An exposed stretch of strand poses a mixed chemical problem: a binder has to cover nonpolar side chains while finding partners for the backbone and polar groups between them. The site here, on large ribosomal subunit protein bL9 from Candidatus Vogelbacteria, combines such strands with neighboring loops and helices. Every structure and outcome below is computed, and none has been measured experimentally.

Target sequence: MKVILLKNVPRVGERYEIKEVAPGYARNILFRQNLALPVTPENLKKAKTWQAGRERERAGGEELAETAAKKLTGYTLPMLAKASAEGHLFAGLDKNEVVSALTKETGIKLTAEALALAKPIKSLGLHQLSARLTGGREVQFQILVSPEK

Starting nanobody: QVQLQESGGGLVQAGGSLRLSCAASEHTSGIHVMGWFRQAPGKEREFVAAIFLSVDATYYADSVKGRFTISRDNAKRTQYLQMSSLKPEDTAVYYCAATDRRPFDEKPEGFDYWGQGTQVTVSS

Predicted starting complex, target first:
Amino acid sequence: MKVILLKNVPRVGERYEIKEVAPGYARNILFRQNLALPVTPENLKKAKTWQAGRERERAGGEELAETAAKKLTGYTLPMLAKASAEGHLFAGLDKNEVVSALTKETGIKLTAEALALAKPIKSLGLHQLSARLTGGREVQFQILVSPEK
Amino acid sequence: QVQLQESGGGLVQAGGSLRLSCAASEHTSGIHVMGWFRQAPGKEREFVAAIFLSVDATYYADSVKGRFTISRDNAKRTQYLQMSSLKPEDTAVYYCAATDRRPFDEKPEGFDYWGQGTQVTVSS
Repeated sequence: MKVILLKNVPRVGERYEIKEVAPGYARNILFRQNLALPVTPENLKKAKTWQAGRERERAGGEELAETAAKKLTGYTLPMLAKASAEGHLFAGLDKNEVVSALTKETGIKLTAEALALAKPIKSLGLHQLSARLTGGREVQFQILVSPEK
Repeated sequence: QVQLQESGGGLVQAGGSLRLSCAASEHTSGIHVMGWFRQAPGKEREFVAAIFLSVDATYYADSVKGRFTISRDNAKRTQYLQMSSLKPEDTAVYYCAATDRRPFDEKPEGFDYWGQGTQVTVSS
């Protein structure tokens, strides 16, 4: 049976897509969990509207991701932090601090989960980072951590 | 068009100090990084120091770290290189440089605008 997805469903499809699925799966899983709607004339009209809106959002998001990728690739983000004489940060810089500084410096907005930073940064100097942008693109950039006066 | 002019070079004895200045003509609003390079006779131009104008973050070559300080005066559109504990090896022509590029590169190719240079000579 055909169903209209309300959310991304792994191995089935993306939000607002119309997909063919087994009737038992649709009734017992997708409809019960509010993951999909049955295809009806009314729901089909809604789905066309939702798909058009998603297409505009997706195209806009892909253009923004391309622009962000060009700005961020090879970019050096300057940051200040308090450090010891040996160059150890008194408080590490975590993903949230890096994202906040990146937005302030470039206007690029990332989620903390987009940054590949397993541990806070704890030293002065240049640090290599990567970010996963919208659409799955990965970019490489640096941060320069300098002593706060 | 950004034009850079160095001043403050001269002759100084080893262990002495000198302050270089780099004035920008007028339009630095698009500039993200300013810095200094130096070139000794018969050698390639080498990076000395940089300052990021958005937050005054600084970066130094290992050979000058702890002896040189880069700074700027926001009101005068001028950057400074305070050089201390000067050695004969610091003898070179010093160039002010600037770039509006977001990627930072210590190489001369990473900078778009250059001054004419000022001679610094450190006698033993």

Residues are numbered sequentially along each chain, not by an antibody scheme. Each design is made from and compared with the template, the best design so far. All mutations are in the binder.

## Asparagine at 55

With asparagine in place of Val55 in CDR2, the design comes out about level in the prediction. Valine rests against the target's Pro78 and Leu80. Asparagine keeps the Pro78 contact and adds a hydrogen bond to that residue's backbone, but gives up Leu80. Gain and loss may roughly cancel, and the template keeps valine.

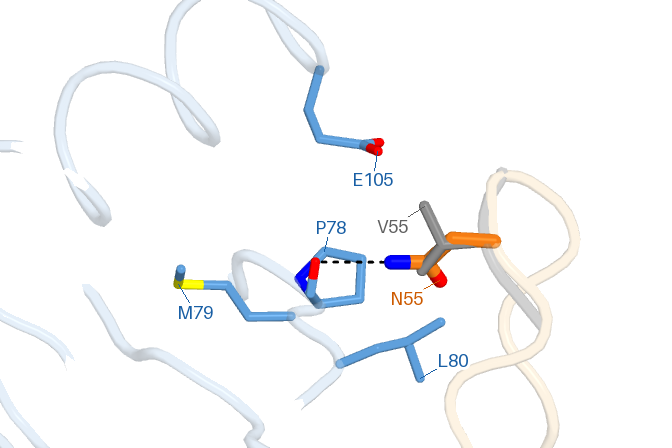
Asparagine (orange) in place of Val55 (gray), with target residues Pro78, Met79, Leu80 and Glu105 in blue. These views use one predicted model apiece and draw its polar contacts as dashes; the description keeps to bonds found in a majority of the models.

## Leucine at 52, glycine at 58

Leucine in place of Phe52, together with glycine in place of Thr58, is strongly disfavored by the calculation. In the template's CDR2, Phe52 covers the target's Thr76, Pro78 and Leu144, while the Thr58 backbone hydrogen-bonds to target Ser146. The mutant cannot be placed reliably and is dropped. Lost aromatic surface or a looser backbone could be responsible.

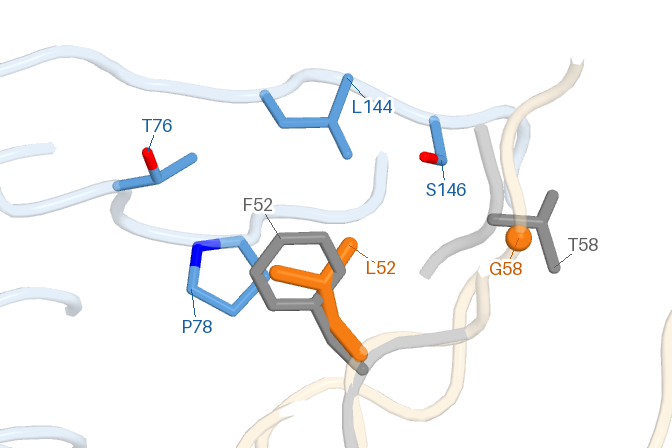
Leucine in place of Phe52 and glycine in place of Thr58, laid onto the template's pose beside target Thr76, Pro78, Leu144 and Ser146.

## Serine at 57

Serine in place of Ala57 underperforms badly in silico. The alanine methyl group in CDR2 lies against target Pro78, whereas the serine design has no dependable modelled position. A hydroxyl may be costly to bury beside the nonpolar proline ring, though no new contacts are available to confirm this. Alanine stays.

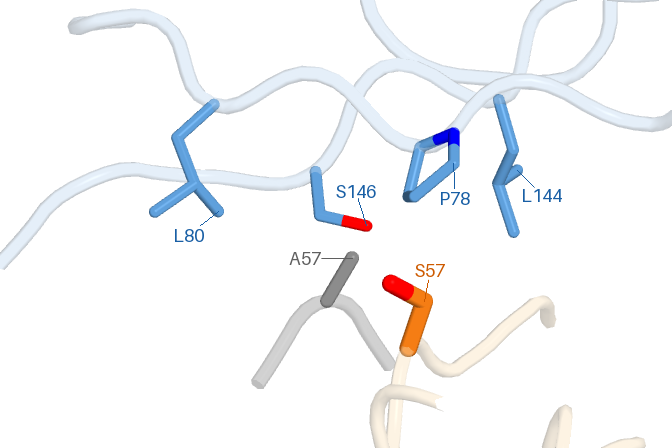
Serine in place of Ala57, with target Pro78, Leu80, Leu144 and Ser146.

## Valine at 59

The design with valine in place of Tyr59 comes out behind in the prediction and is set aside. This CDR2 tyrosine spans the target's Leu126 and Leu144. With valine, the arrangement of the complex is uncertain, so the contacts cannot show what causes the setback.

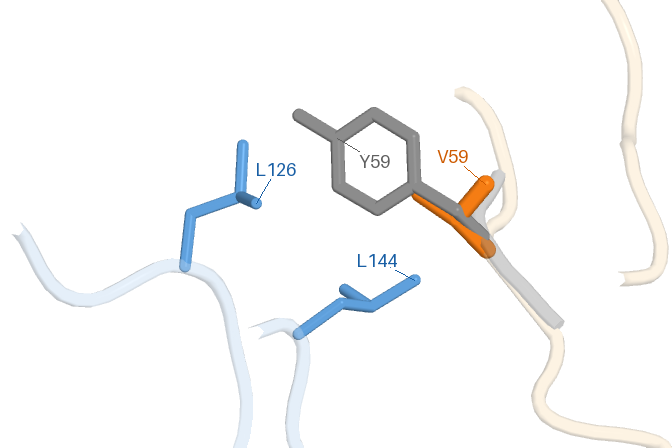
Valine in place of Tyr59, with target Leu126 and Leu144.

## Asparagine at 103

Asparagine in place of Pro103 in CDR3 outperforms the template by a wide margin in silico. Proline sits against target Gly74, while asparagine only grazes Gly74 and Thr76. Elsewhere, binder Thr58 gains a further hydrogen bond to target Ser146.

The asparagine's own contacts hardly explain so large a gain. Removing proline frees the backbone and restores an amide hydrogen, which may let the loop settle better against the target. This design becomes the template.

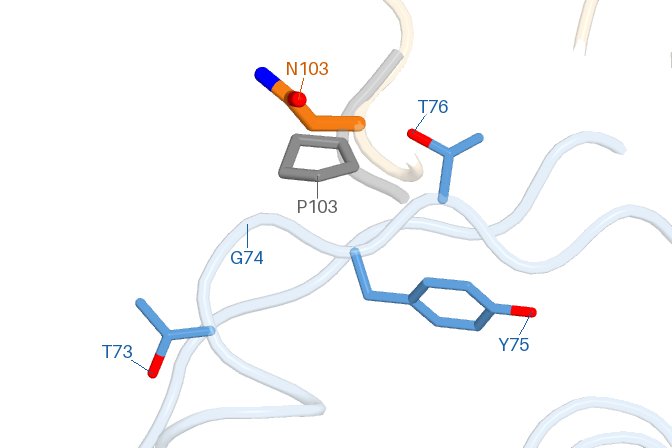
Asparagine in place of Pro103, beside target Thr73, Gly74, Tyr75 and Thr76.

## Isoleucine at 55, proline at 106

The calculation favors isoleucine in place of Val55 combined with proline in place of Glu106. In this template valine reaches only target Pro78, but the longer isoleucine extends to Met79 and Leu80 as well. In CDR3, Glu106 just brushes target Leu126, and proline makes no lasting contact. Binder Ala57 loses its packing against Pro78.

Fuller coverage of the nonpolar patch is a plausible cause, but proline might also help by stiffening the loop. Both mutations enter the template, with the credit unresolved.

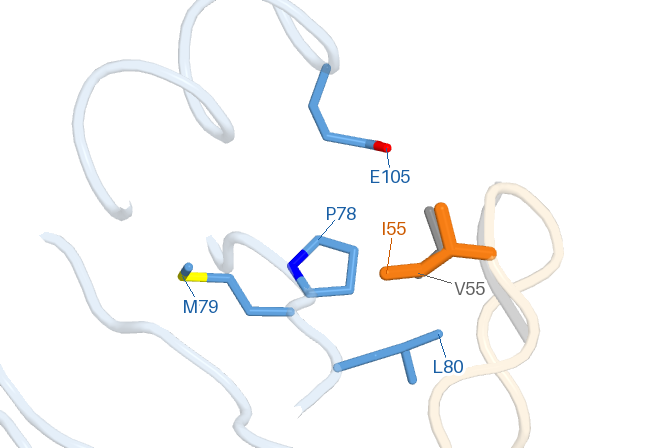
Isoleucine in place of Val55, with target Pro78, Met79, Leu80 and Glu105.

## Asparagine at 58, tyrosine at 104

Asparagine in place of Thr58 and tyrosine in place of Phe104 put the design far behind in the prediction. Thr58 hydrogen-bonds to target Ser146 through backbone and side chain. Phe104 in CDR3 leans on the target's Thr76 and Leu126, and its backbone bonds to Thr76 and Gln142. No trustworthy placement emerges for the mutant, so neither mutation can be singled out. Both are discarded.

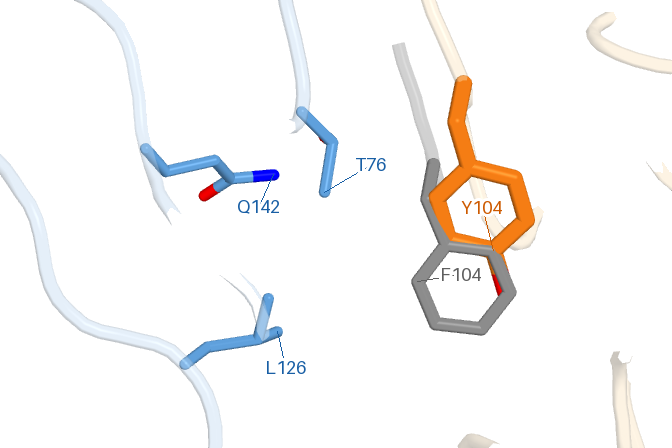
Tyrosine in place of Phe104, with target Thr76, Leu126 and Gln142.

## Lysine at 102

Lysine in place of Arg102 makes little difference in silico. Either CDR3 residue lies along target Tyr75 and pairs backbone to backbone with Thr76. Arginine hydrogen-bonds to the target backbone at Lys71, and lysine does so at Lys70 and Thr73. Both long, positive side chains seem able to serve the carbonyl groups here. The template is unchanged.

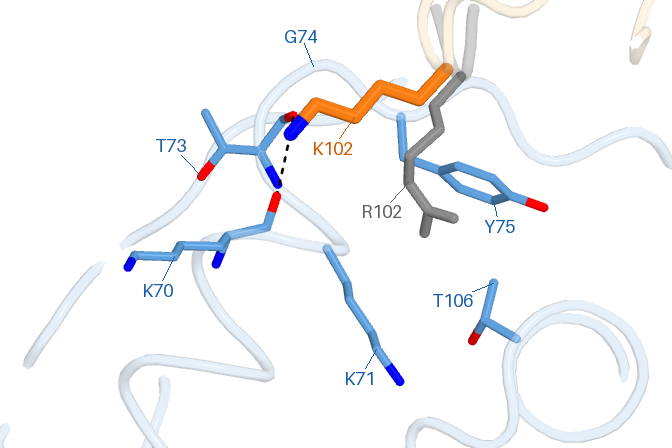
Lysine in place of Arg102, near target Lys70, Lys71, Thr73 and Tyr75.

## Arginine at 32, lysine at 102

Arginine in place of His32, paired with lysine in place of Arg102, comes out ahead in the prediction. His32 in CDR1 has no persistent contact with the target. Arginine reaches target Tyr75, lying against it and hydrogen-bonding to it, and also bonds to the Thr76 backbone. Lys102 repeats the contacts just described.

Because lysine alone is neutral, the gain points to Arg32, probably through its reach and its hydrogen-bond donors. Both mutations are carried forward.

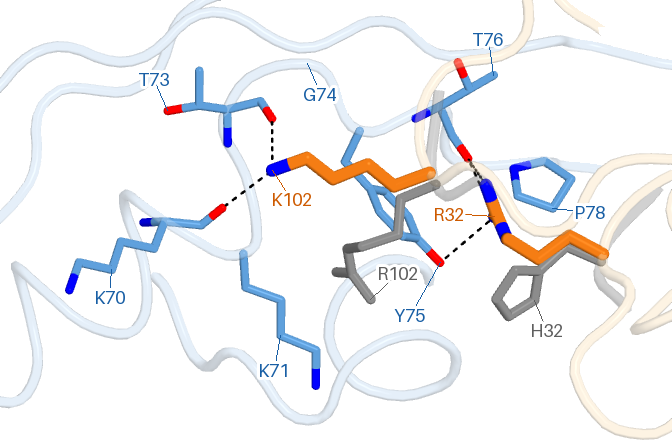
Arginine in place of His32 and lysine in place of Arg102, with target Lys70, Thr73, Tyr75 and Thr76.

## Threonine at 32, leucine at 57

The calculation heavily disfavors threonine in place of Arg32 together with leucine in place of Ala57. Threonine loses the links to target Tyr75 and Thr76. Where alanine only skims the surface, leucine presses against target Pro78, Met79, Leu80, Leu144 and Ser146, and binder Phe104 gains contact with Leu144.

However, binder Ile55 leaves Met79, Tyr59 leaves target Leu126, and Thr58 loses a hydrogen bond to Ser146. Leucine may displace its neighbors, or losing arginine may account for the drop. Neither mutation is kept.

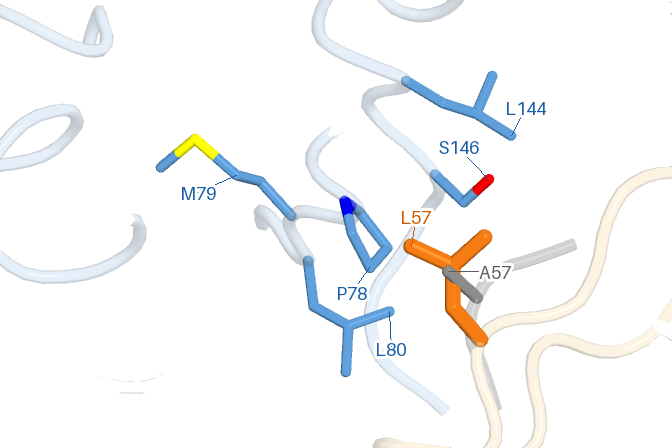
Leucine in place of Ala57, among target Pro78, Met79, Leu80, Leu144 and Ser146.

## Aspartate at 32, valine at 55

With aspartate in place of Arg32 and valine in place of Ile55, the design greatly underperforms in silico. Aspartate keeps none of arginine's contacts, and valine holds target Pro78 but not Met79 or Leu80. Binder Ala57 regains Pro78, while Lys102 loses its bonds to the target backbone at Lys70 and Thr73. Both mutations shrink the interface, so both may contribute. The template stands.

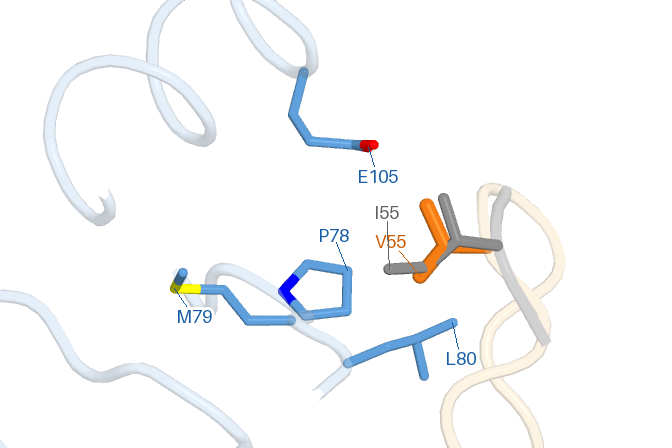
Valine in place of Ile55, with target Pro78, Met79, Leu80 and Glu105.

## Valine at 52

Valine in place of Phe52 roughly ties with the template in the prediction. The smaller side chain still meets target Pro78 but no longer reaches Thr76 or Leu144. The ring thus appears dispensable in this template, which cautions against blaming position 52 for the earlier leucine and glycine result. Phe52 is retained.

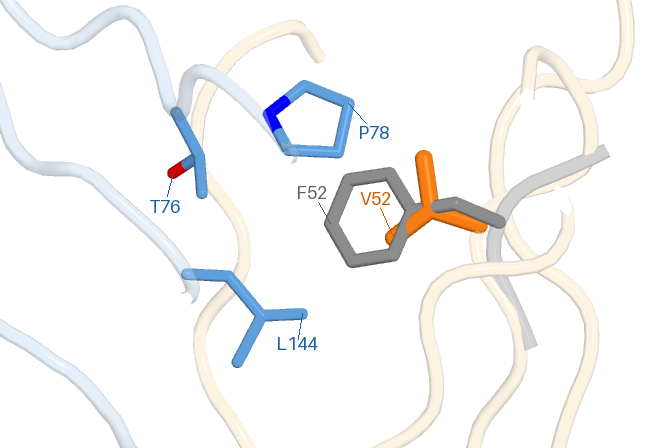
Valine in place of Phe52, with target Thr76, Pro78 and Leu144.

## Threonine at 59

Threonine in place of Tyr59 is neither favored nor disfavored by the calculation, so tyrosine remains. Threonine keeps target Leu144 and loses Leu126, and binder Thr58 drops a hydrogen bond to target Ser146. The similarly sized valine falls behind in the starting nanobody, so size alone cannot explain both results. The hydroxyl may matter, or the present template may be more tolerant.

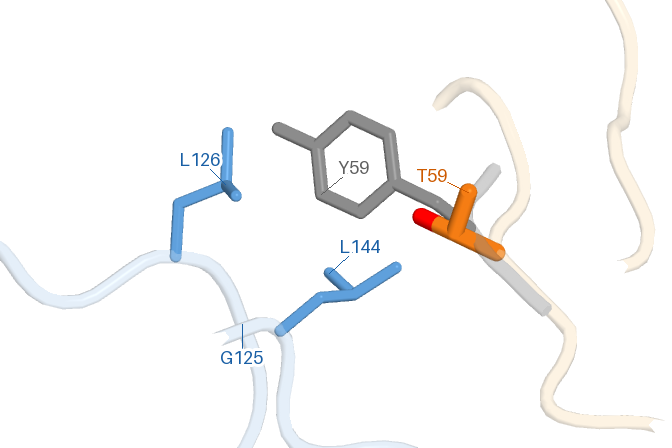
Threonine in place of Tyr59, with target Gly125, Leu126 and Leu144.

## Tyrosine at 54, leucine at 104

A design carrying tyrosine in place of Ser54 and leucine in place of Phe104 underperforms in silico. Serine in CDR2 hydrogen-bonds to target Glu105, whereas tyrosine finds no stable partner. Leucine preserves the contacts with target Thr76 but loses Leu126 and Gln142, and binder Ile55 slips off target Met79.

Binder Arg32 gains a salt bridge to Glu105, and Asn103 a hydrogen bond to Thr76, apparently without making up the deficit. Either mutation could be at fault, and neither is adopted.

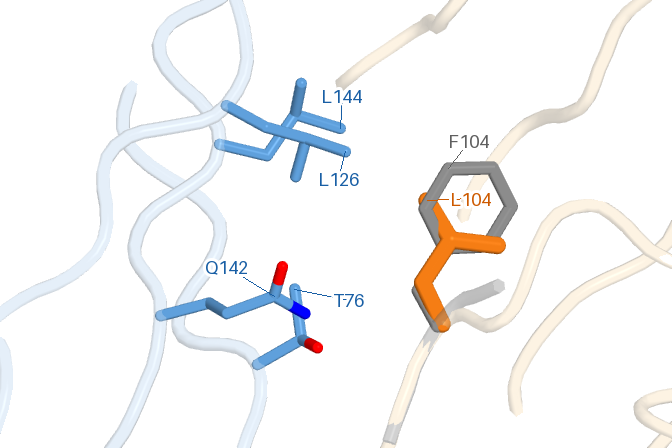
Leucine in place of Phe104, with target Thr76, Leu126, Gln142 and Leu144.

## Aspartate at 32, asparagine at 58

Aspartate in place of Arg32, now with asparagine in place of Thr58, comes out far behind in the prediction and is not kept. Asparagine preserves threonine's hydrogen bonds to target Ser146, and binder Asn103 settles against target Gly74. Aspartate again loses target Tyr75 and Thr76. That loss is the likelier cause, although asparagine at 58 is never tested alone.

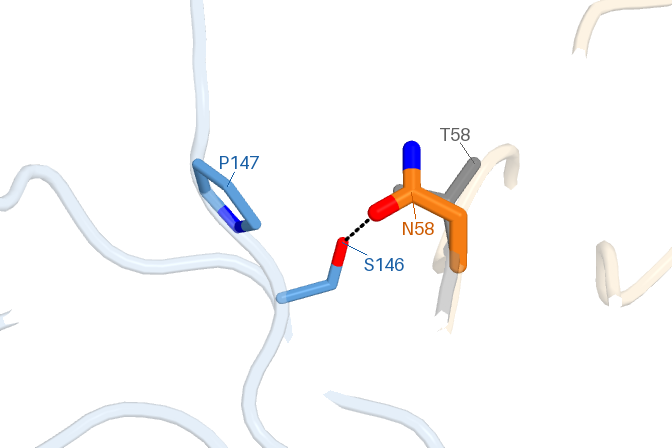
Asparagine in place of Thr58, with target Ser146 and Pro147.

## What this target asks of a binder

The best design overall is the template formed by adding Arg32 and Lys102 to the earlier Asn103, Ile55 and Pro106. It far outperforms the starting nanobody in silico, and its interface is predicted with confidence.

Final sequence: QVQLQESGGGLVQAGGSLRLSCAASEHTSGIRVMGWFRQAPGKEREFVAAIFLSIDATYYADSVKGRFTISRDNAKRTQYLQMSSLKPEDTAVYYCAATDRKNFDPKPEGFDYWGQGTQVTVSS

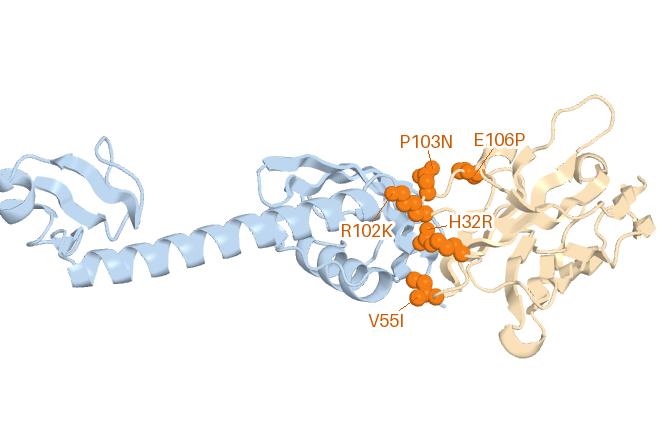
The final complex, with the target in pale blue, the binder in pale orange and the side chains that differ from the start as orange spheres.

The predictions favor a binder that hydrogen-bonds along the target from Lys70 to Thr76 and covers the nonpolar surface beside it. They prefer arginine at binder position 32, reaching target Tyr75 and Thr76, and accept either arginine or lysine at 102. Asparagine is strongly preferred to proline at 103. Phe104 supplies both packing and backbone hydrogen bonds, and is best left in place.

In CDR2, the favored arrangement has Ile55 covering target Pro78, Met79 and Leu80, although its benefit is seen only alongside binder Pro106. The small hydroxyl residues Ser54 and Thr58 serve target Glu105 and Ser146. In the final template, position 52 tolerates valine and 59 tolerates threonine.

The calculations argue against serine at 57 and valine at 59, at least in the starting nanobody, and alanine remains the safest choice at 57. Paired mutations give weaker warnings about altering 54, 58 or 104. Short replacements for Arg32 are also best avoided: each is tested alongside another mutation, but every such design falls far behind in the prediction.